Designing a minibinder against the MarR repressor from Tsukamurella

A loop phenylalanine, with an arginine on one side and a proline on the other, is the landmark of this site on MarR, a DNA-binding transcriptional repressor from Tsukamurella. The binder is a helical protein of 93 residues. Every structure and binding call here is computed, and none has been measured.

Target sequence: MTQEESLDDRICYRIKVAQAAVHNRMEEVLRPFDLSVSQYAALELIGRFPQATNAQLARAAFVTRQSMNTMLQGLQRRGLVDRADRPTAGRELPTVLTPDGATLLRRASRAVADMESAVARSFTDDERRALMDALDRTVTTLRQG

Starting binder: SSSDYKEELRELFKQLMFLISMGLVDDEAMQRLYQRLDDLERNPNLSPDEKEFIRLMKRLLAVAMANDGSPASEQAMNDAFFKLMDFYDEFFQ

The predicted pose of the binder on its target:
Amino acid sequence: MTQEESLDDRICYRIKVAQAAVHNRMEEVLRPFDLSVSQYAALELIGRFPQATNAQLARAAFVTRQSMNTMLQGLQRRGLVDRADRPTAGRELPTVLTPDGATLLRRASRAVADMESAVARSFTDDERRALMDALDRTVTTLRQG
Amino acid sequence: SSSDYKEELRELFKQLMFLISMGLVDDEAMQRLYQRLDDLERNPNLSPDEKEFIRLMKRLLAVAMANDGSPASEQAMNDAFFKLMDFYDEFFQ
């Protein structure tokens, strides 16, 4: 029996191929904005939760506090984020979007949404639902081992 | 060991943050994650802190699904997020 005859191997292989395609397309989509995927995720979180501290942003983005701080310094140098003028009671001084940052984020978010829509349009509603259920089952099965 | 449940909860937290951070409005995905958290919460082997972390994640999902864009909805969303993030530090320390 060869490895490529196993149904389990082919399913996991196809998922890895799909994930790589998504990742590469996200990088392409974000390139005109000069944003990494991590920077884009940070901007989305800042826009969604404008009172979040850098430590909270790091936790939500699954990076170290040092990595988040370095990333935010770079975004600040580009004029996309800044420190809030005043601290909120009982919290560290948060990072906020500048007007340029908010504009860039809206454009980047539209481009990401267009990518997602293009993928979704290649499926019927029933196919999409079945795919989402199958991916959820795959994750649950692999986590439970 | 409680460390096994902590890693599972960390993965569920990552899924929750992904749903919120990518600007995706997908009630079915949020409902599925809520159901998985609800099922796990009924496990009698969880510590009180593990149950509290699940409860806070479920609350964020619930207010996110109910968010209609009103100021009250946005405040409920923000309050749930910051309570979860404050608890995160204590839970994973």
């Amino acid at each position: 029996m060869t490895q490529e005859e196993s149904l389990d191997d082919r399913i996991c292989y196809r998922i890895k191929v799909a994930q790589a395609a998504v990742h590469n397309r996200m990088e392409e989509v974000l390139r005109p904005f000069d944003l990494s995927v991590s920077q884009y995720a940070a901007l989305e979180l800042i826009g969604r939760f404008p009172q979040a501290t850098n430590a909270q942003l790091a936790r939500a983005a699954f990076v170290t506090r040092q990595s988040m701080n370095t990333m935010l310094q770079g975004l600040q140098r580009r004029g996309l984020v800044d420190r809030a003028d005043r601290p909120t009671a009982g919290r560290e001084l948060p990072t906020v979007l500048t007007p340029d940052g908010a504009t860039l984020l809206r454009r980047a978010s539209r481009a990401v949404a267009d990518m997602e829509s293009a993928v979704a349009r290649s499926f019927t509603d029933d196919e999409r639902r079945a795919l989402m259920d199958a991916l959820d089952r795959t994750v649950t099965t692999l986590r439970q081992g | 060991s409680s460390s096994d449940y902590k890693e599972e909860l960390r993965e569920l937290f990552k899924q929750l943050m992904f749903l919120i951070s990518m600007g995706l409005v997908d009630d079915e995905a949020m409902q599925r994650l809520y159901q998985r958290l609800d099922d796990l919460e009924r496990n009698p082997n969880l510590s009180p802190d593990e149950k509290e972390f699940i409860r806070l994640m479920k609350r964020l999902l619930a207010v996110a699904m109910a968010n209609d864009g009103s100021p009250a909805s946005e405040q409920a969303m923000n309050d749930a997020f910051f309570k979860l993030m404050d608890f995160y530090d204590e839970f994973f320390q």

In the starting model, binder helices 1 and 4 cover the target's landmark Phe49 and the nearby Leu45, Ala60 and Phe62. Helix 2 faces the target's acidic Asp133 and Asp136. Each variant is built on the baseline, meaning the best design so far, and compared with it.

1. The first swap is lysine 14 to arginine, in binder helix 1, where the lysine lies against the target's Phe62. Computed binding holds steady, and the baseline stays. Arginine keeps the Phe62 contact, probably because either long, positive side chain can lie along an aromatic ring.

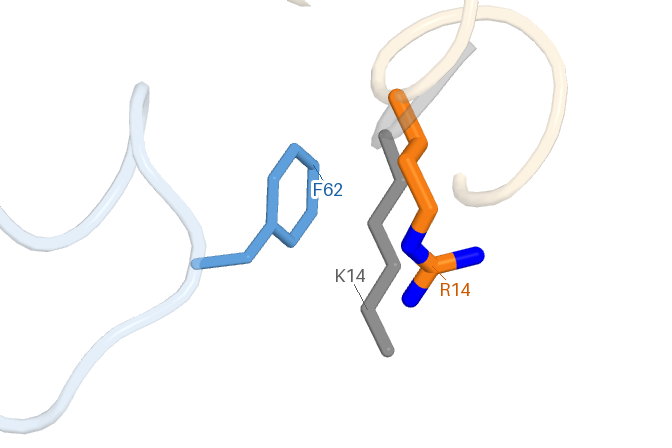
Lysine 14 to arginine beside Phe62, with the old side chain in gray, the new one in orange and target residues in blue. Here and below, any dashes link polar atoms that lie close in one sampled model; the text counts only contacts that most of the models share.

2. In helix 2, the variant takes arginine 36 to lysine. The arginine only grazes the target's Thr140. The model scores the two designs about level, so the swap is dropped. Lysine does form a salt bridge with target Asp136, but binder Arg32 already pairs with that carboxylate, so another partner may add little.

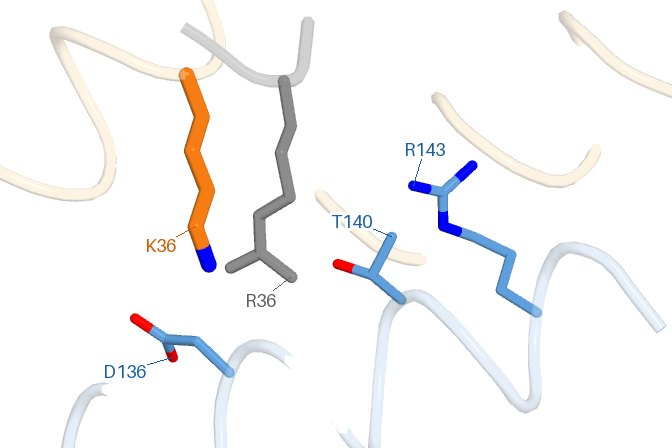
Arginine 36 to lysine, with target Asp136, Thr140 and Arg143.

3. Next comes glutamate 8 to valine, in helix 1, where the glutamate rests against the target's Arg143. There is no clear predicted gain or loss, and glutamate stays. The shorter valine hardly reaches Arg143, while binder Glu28 picks up a salt bridge with target Arg128. The original contact looks dispensable.

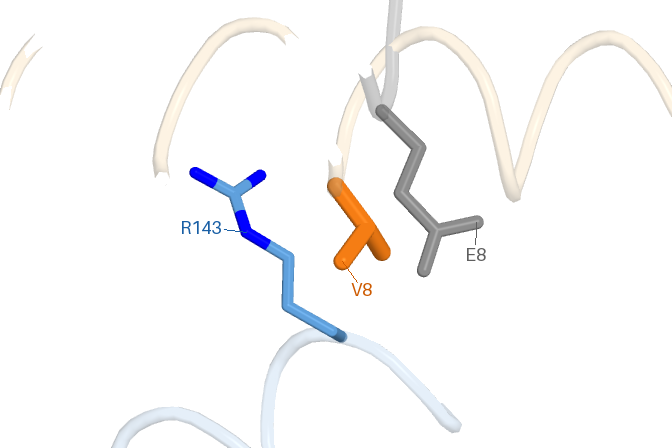
Glutamate 8 to valine, near target Arg143.

4. This variant combines leucine 12 to lysine, phenylalanine 13 to isoleucine and lysine 14 to glutamate, all in helix 1. Leu12 brushes the target's Arg143, and the other two touch its Phe62. The variant underperforms in silico and is set aside. The model cannot place it reliably. Losing both an aromatic ring and a positive charge beside Phe62 could be responsible, but the swaps cannot be judged separately.

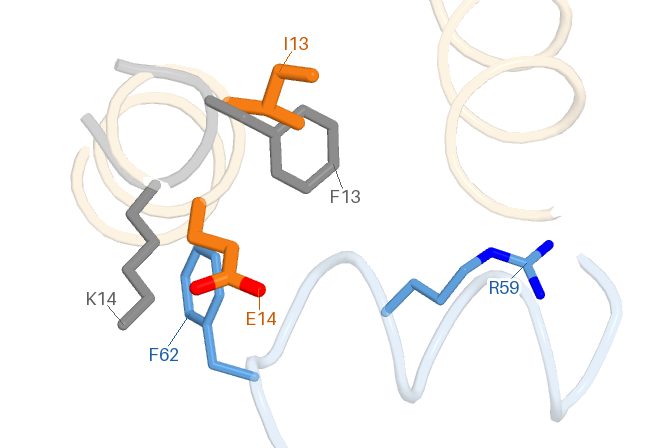
Lysine 14 to glutamate and phenylalanine 13 to isoleucine, laid onto the earlier design's pose, with target Arg59 and Phe62.

5. Over in helix 4, the swap is phenylalanine 82 to tyrosine. The existing ring sits against the target's Gln51, Ala52 and Gln56. By the model, this variant is less likely to bind, and the baseline stands. Its position on the target is uncertain. Tyrosine adds only a hydroxyl, which suggests there is little room for a longer side chain here.

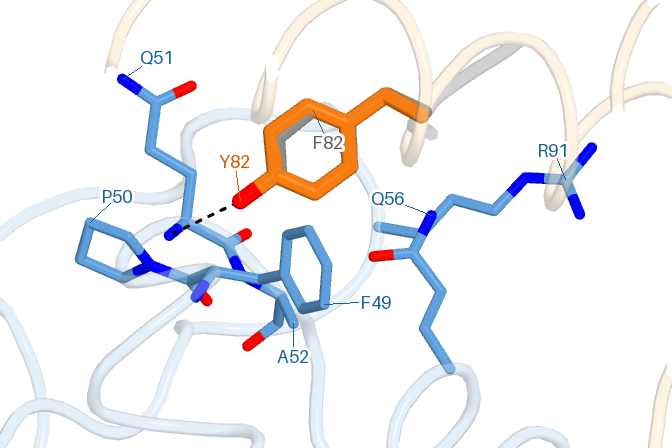
Phenylalanine 82 to tyrosine, with target Phe49, Gln51, Ala52 and Gln56.

6. Methionine 17 to phenylalanine, arginine 32 to lysine and methionine 85 to alanine go in together. On the target, Met17 touches Ala60 and Phe62, Arg32 bridges to Asp133 and Asp136, and Met85 meets Gln56, Arg59 and Ala60. The result is a large predicted loss, and nothing is kept. No dependable arrangement emerges. Replacing both methionines around Ala60 may spoil the fit, though the change at 32 could also contribute.

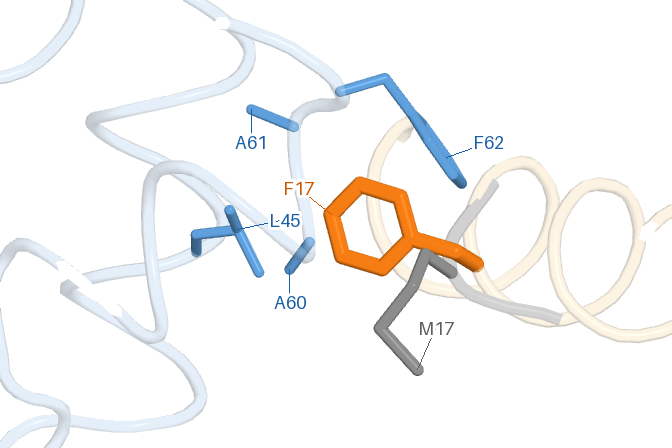
Methionine 17 to phenylalanine, with target Leu45, Ala60, Ala61 and Phe62.

7. Here the swaps are glutamate 8 to aspartate, serine 21 to valine and aspartate 89 to asparagine. Glu8 contacts the target's Arg143, Ser21 in helix 1 sits against its Leu45, and Asp89 in helix 4 forms a salt bridge with its Arg59. Computed binding goes down sharply, so the baseline is unchanged. The docking is too uncertain to read. Position 8 has already tolerated valine, so I suspect crowding at 21 or the missing charge at 89, although neither is tested alone.

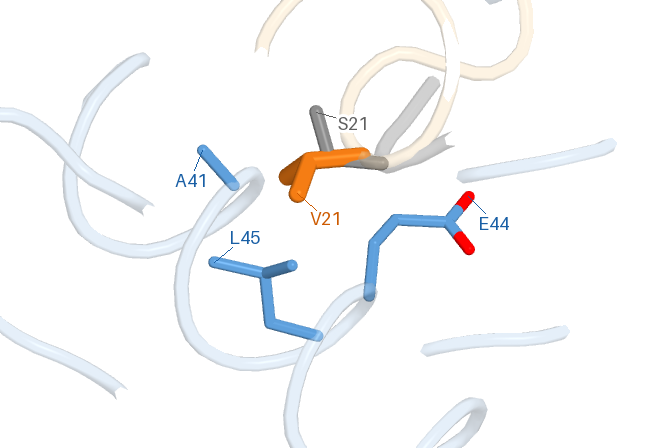
Serine 21 to valine, laid onto the earlier design's pose, with target Ala41, Glu44 and Leu45.

8. This one carries lysine 14 to tyrosine, methionine 17 to leucine and phenylalanine 82 to glutamate. Lys14 touches the target's Phe62, Met17 its Ala60 and Phe62, and Phe82 its Gln51, Ala52 and Gln56. It scores far below the baseline and is discarded. With no trustworthy model of the complex, the cause stays open. A branched leucine may fit poorly where methionine bends, and glutamate may put a charge where water is scarce.

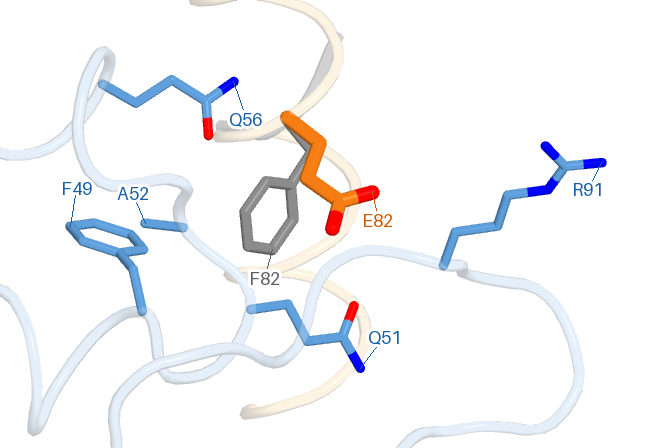
Phenylalanine 82 to glutamate, with target Phe49, Gln51, Ala52 and Gln56.

9. In helix 4, the variant changes aspartate 86 to tyrosine. The aspartate makes only glancing contact with the target's Gln56. Predicted binding is essentially unchanged, and the swap is not kept. Tyrosine finds no consistent partner, and neighboring binder Phe82 loses touch with target Gln51 and Ala52. Position 86 probably lies too far out for a ring to help.

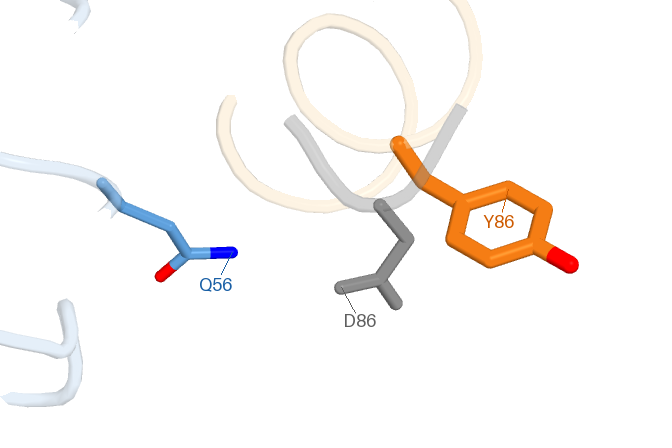
Aspartate 86 to tyrosine, near target Gln56.

10. Now lysine 14 to arginine is joined by valine 25 to alanine and asparagine 78 to glutamine. Lys14 lies against the target's Phe62, Val25 is a loop residue with no regular target contact, and Asn78 in helix 4 just skims the target's Arg48 and Phe49. The variant outperforms the baseline in silico and replaces it, carrying all three swaps forward. Gln78 hydrogen-bonds to the backbone of target Arg48 and lies against Phe49 and Pro50, while Arg14 keeps the Phe62 contact. Arg14 alone made no difference and Ala25 stays clear of the target, so glutamine's extra reach is the likeliest explanation, though it is not isolated.

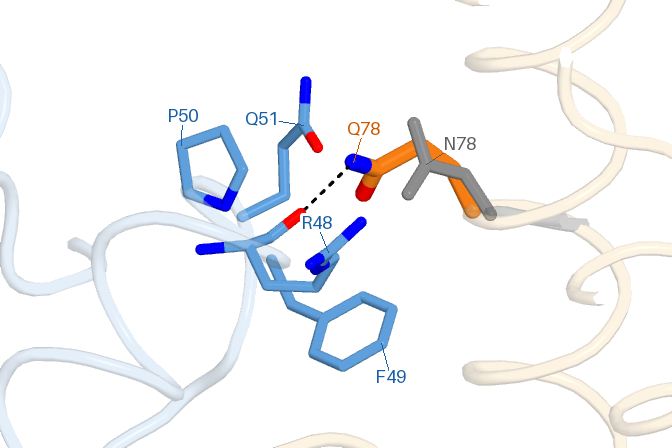
Asparagine 78 to glutamine, with target Arg48, Phe49, Pro50 and Gln51.

11. The next swap is methionine 85 to tyrosine, in helix 4. In the current baseline, this methionine leans on the target's Gln56. The model rates the variant much less likely to bind, so methionine stays. No convincing complex forms. A rigid ring may be too bulky for a space that a flexible chain can follow.

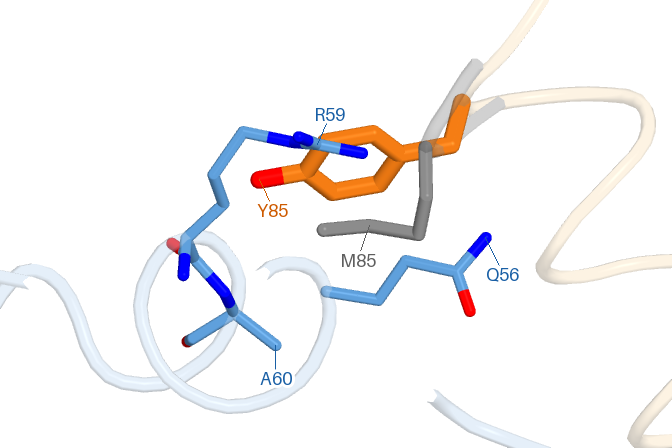
Methionine 85 to tyrosine, with target Gln56, Arg59 and Ala60.

12. Back in helix 2, the variant takes arginine 32 to tyrosine. The arginine contacts the target's Met132 and forms salt bridges with its Asp133 and Asp136. It comes out about even in silico, and the baseline holds. Tyrosine hydrogen-bonds to Asp133 and the Met132 backbone, and binder Arg36 takes up a salt bridge with Asp136. Binder Gln78, meanwhile, loses its hold on target Arg48 and Phe49. The gains and losses seem to cancel.

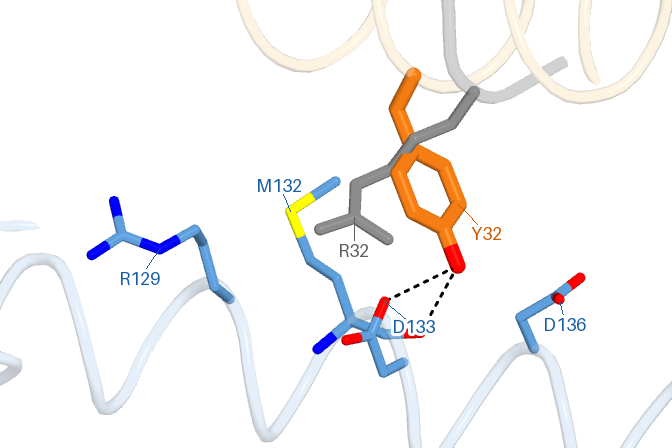
Arginine 32 to tyrosine, with target Met132, Asp133 and Asp136.

13. In helix 1, the swap is methionine 17 to tyrosine, where the methionine sits against the target's Ala60. Computed binding goes down steeply, and the swap is rejected. The model settles on no clear placement. Phenylalanine and leucine here also belonged to variants with large predicted losses, so the spot may need a slim, unbranched chain. Only tyrosine is tested alone.

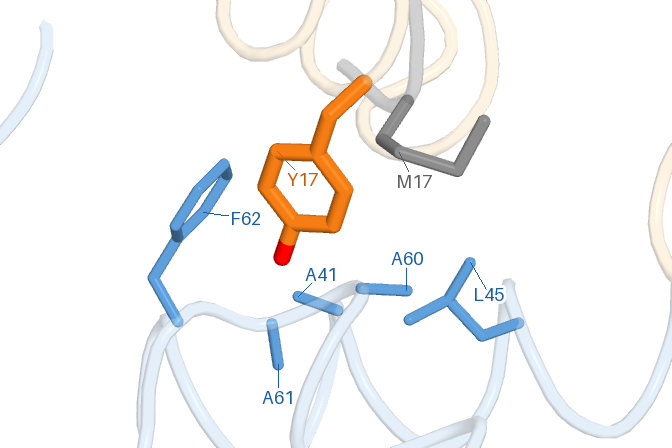
Methionine 17 to tyrosine, with target Leu45, Ala60 and Phe62.

14. This variant changes phenylalanine 82 to threonine, in helix 4, where the ring still meets the target's Gln51, Ala52 and Gln56. It brings a predicted gain and becomes the baseline. Threonine itself only brushes Gln56. However, binder Gln78 now lies against target Gln51 and shifts its backbone hydrogen bond there from Arg48, and binder Met17 regains target Phe62. A small, neutral residue probably lets its neighbors settle in, which also fits the poorer predictions with tyrosine and with the glutamate-containing variant.

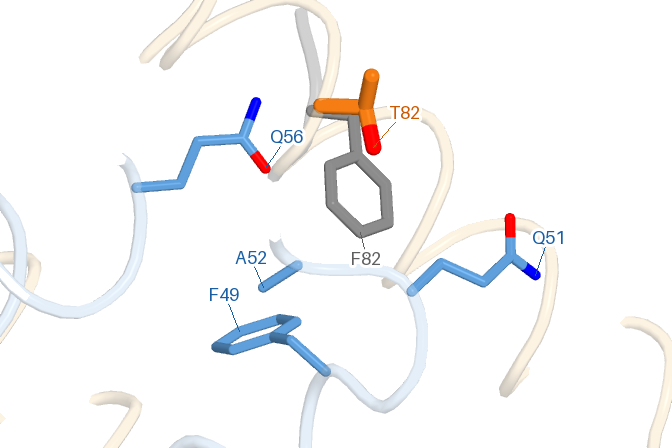
Phenylalanine 82 to threonine, with target Phe49, Gln51, Ala52 and Gln56.

15. The swap of arginine 36 to lysine returns on this baseline, where the helix 2 arginine still only skims the target's Thr140. The variant scores neither clearly above nor below the baseline, and arginine stays. Lysine again pairs with target Asp136, and binder Ile20 picks up contact with target Arg48. The extra salt bridge may be too exposed to water to count for much.

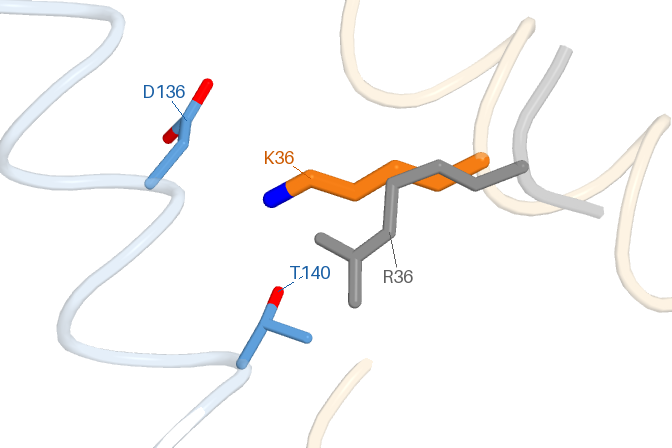
Arginine 36 to lysine, with target Asp136 and Thr140.

16. In helix 1, the variant takes isoleucine 20 to phenylalanine. The isoleucine rests against the target's Phe49. It scores far above the baseline in the model and takes its place. The new ring covers both Phe49 and Arg48 of the target. Binder Leu60 also reaches Phe49 and binder Ser21 meets target Ala41, although binder Met77 loses Arg48. A broad aromatic face probably suits the neighboring ring and arginine better than a branched aliphatic chain does.

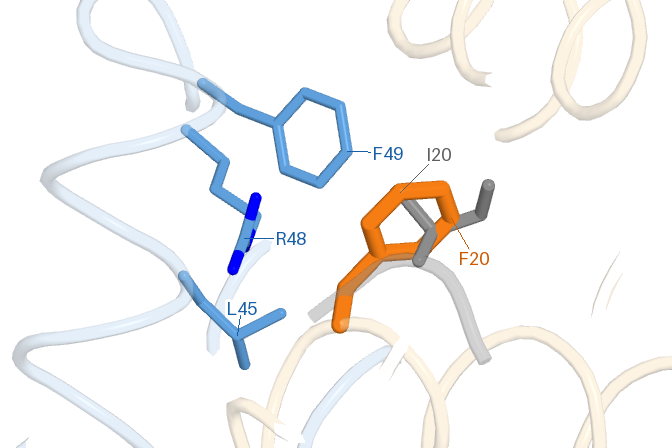
Isoleucine 20 to phenylalanine, with target Leu45, Arg48 and Phe49.

The best design overall is variant 16, which carries Arg14, Phe20, Ala25, Gln78 and Thr82. It is far more likely to bind than the starting design, by the model, and its interface is predicted with confidence.

Final binder: SSSDYKEELRELFRQLMFLFSMGLADDEAMQRLYQRLDDLERNPNLSPDEKEFIRLMKRLLAVAMANDGSPASEQAMQDAFTKLMDFYDEFFQ

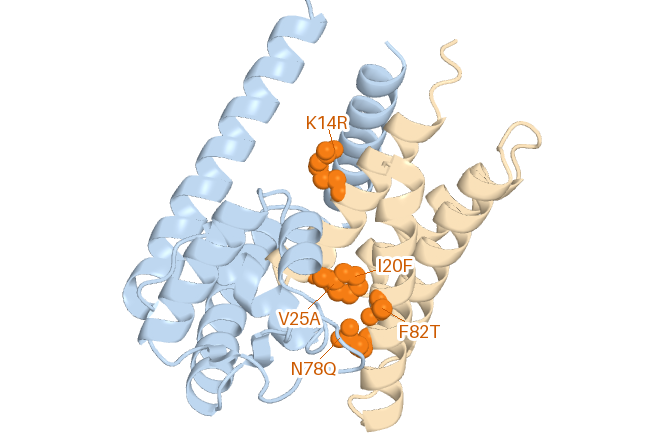
The final complex, with the target in pale blue, the binder in pale orange and the side chains that differ from the start as orange spheres.

So what does this target want? The predictions favor enclosing its Phe49, with an aromatic ring at binder position 20 supported by Leu60, Met77 and Phe81. They also favor glutamine at 78, which can reach the backbone of that target loop, together with a small, neutral residue at 82.

Around the target's Ala60, the model prefers flexible methionines at binder positions 17 and 85. Phe13 and either lysine or arginine at 14 suit the target's Phe62. Small Ser21 and the salt bridge from binder Asp89 to target Arg59 look worth keeping, though the evidence comes from combined swaps. The target's acidic patch accepts arginine or tyrosine at binder position 32.

The predictions argue against tyrosine at 17, 82 or 85, and show little return from the swaps tried at the peripheral positions 8, 36 and 86.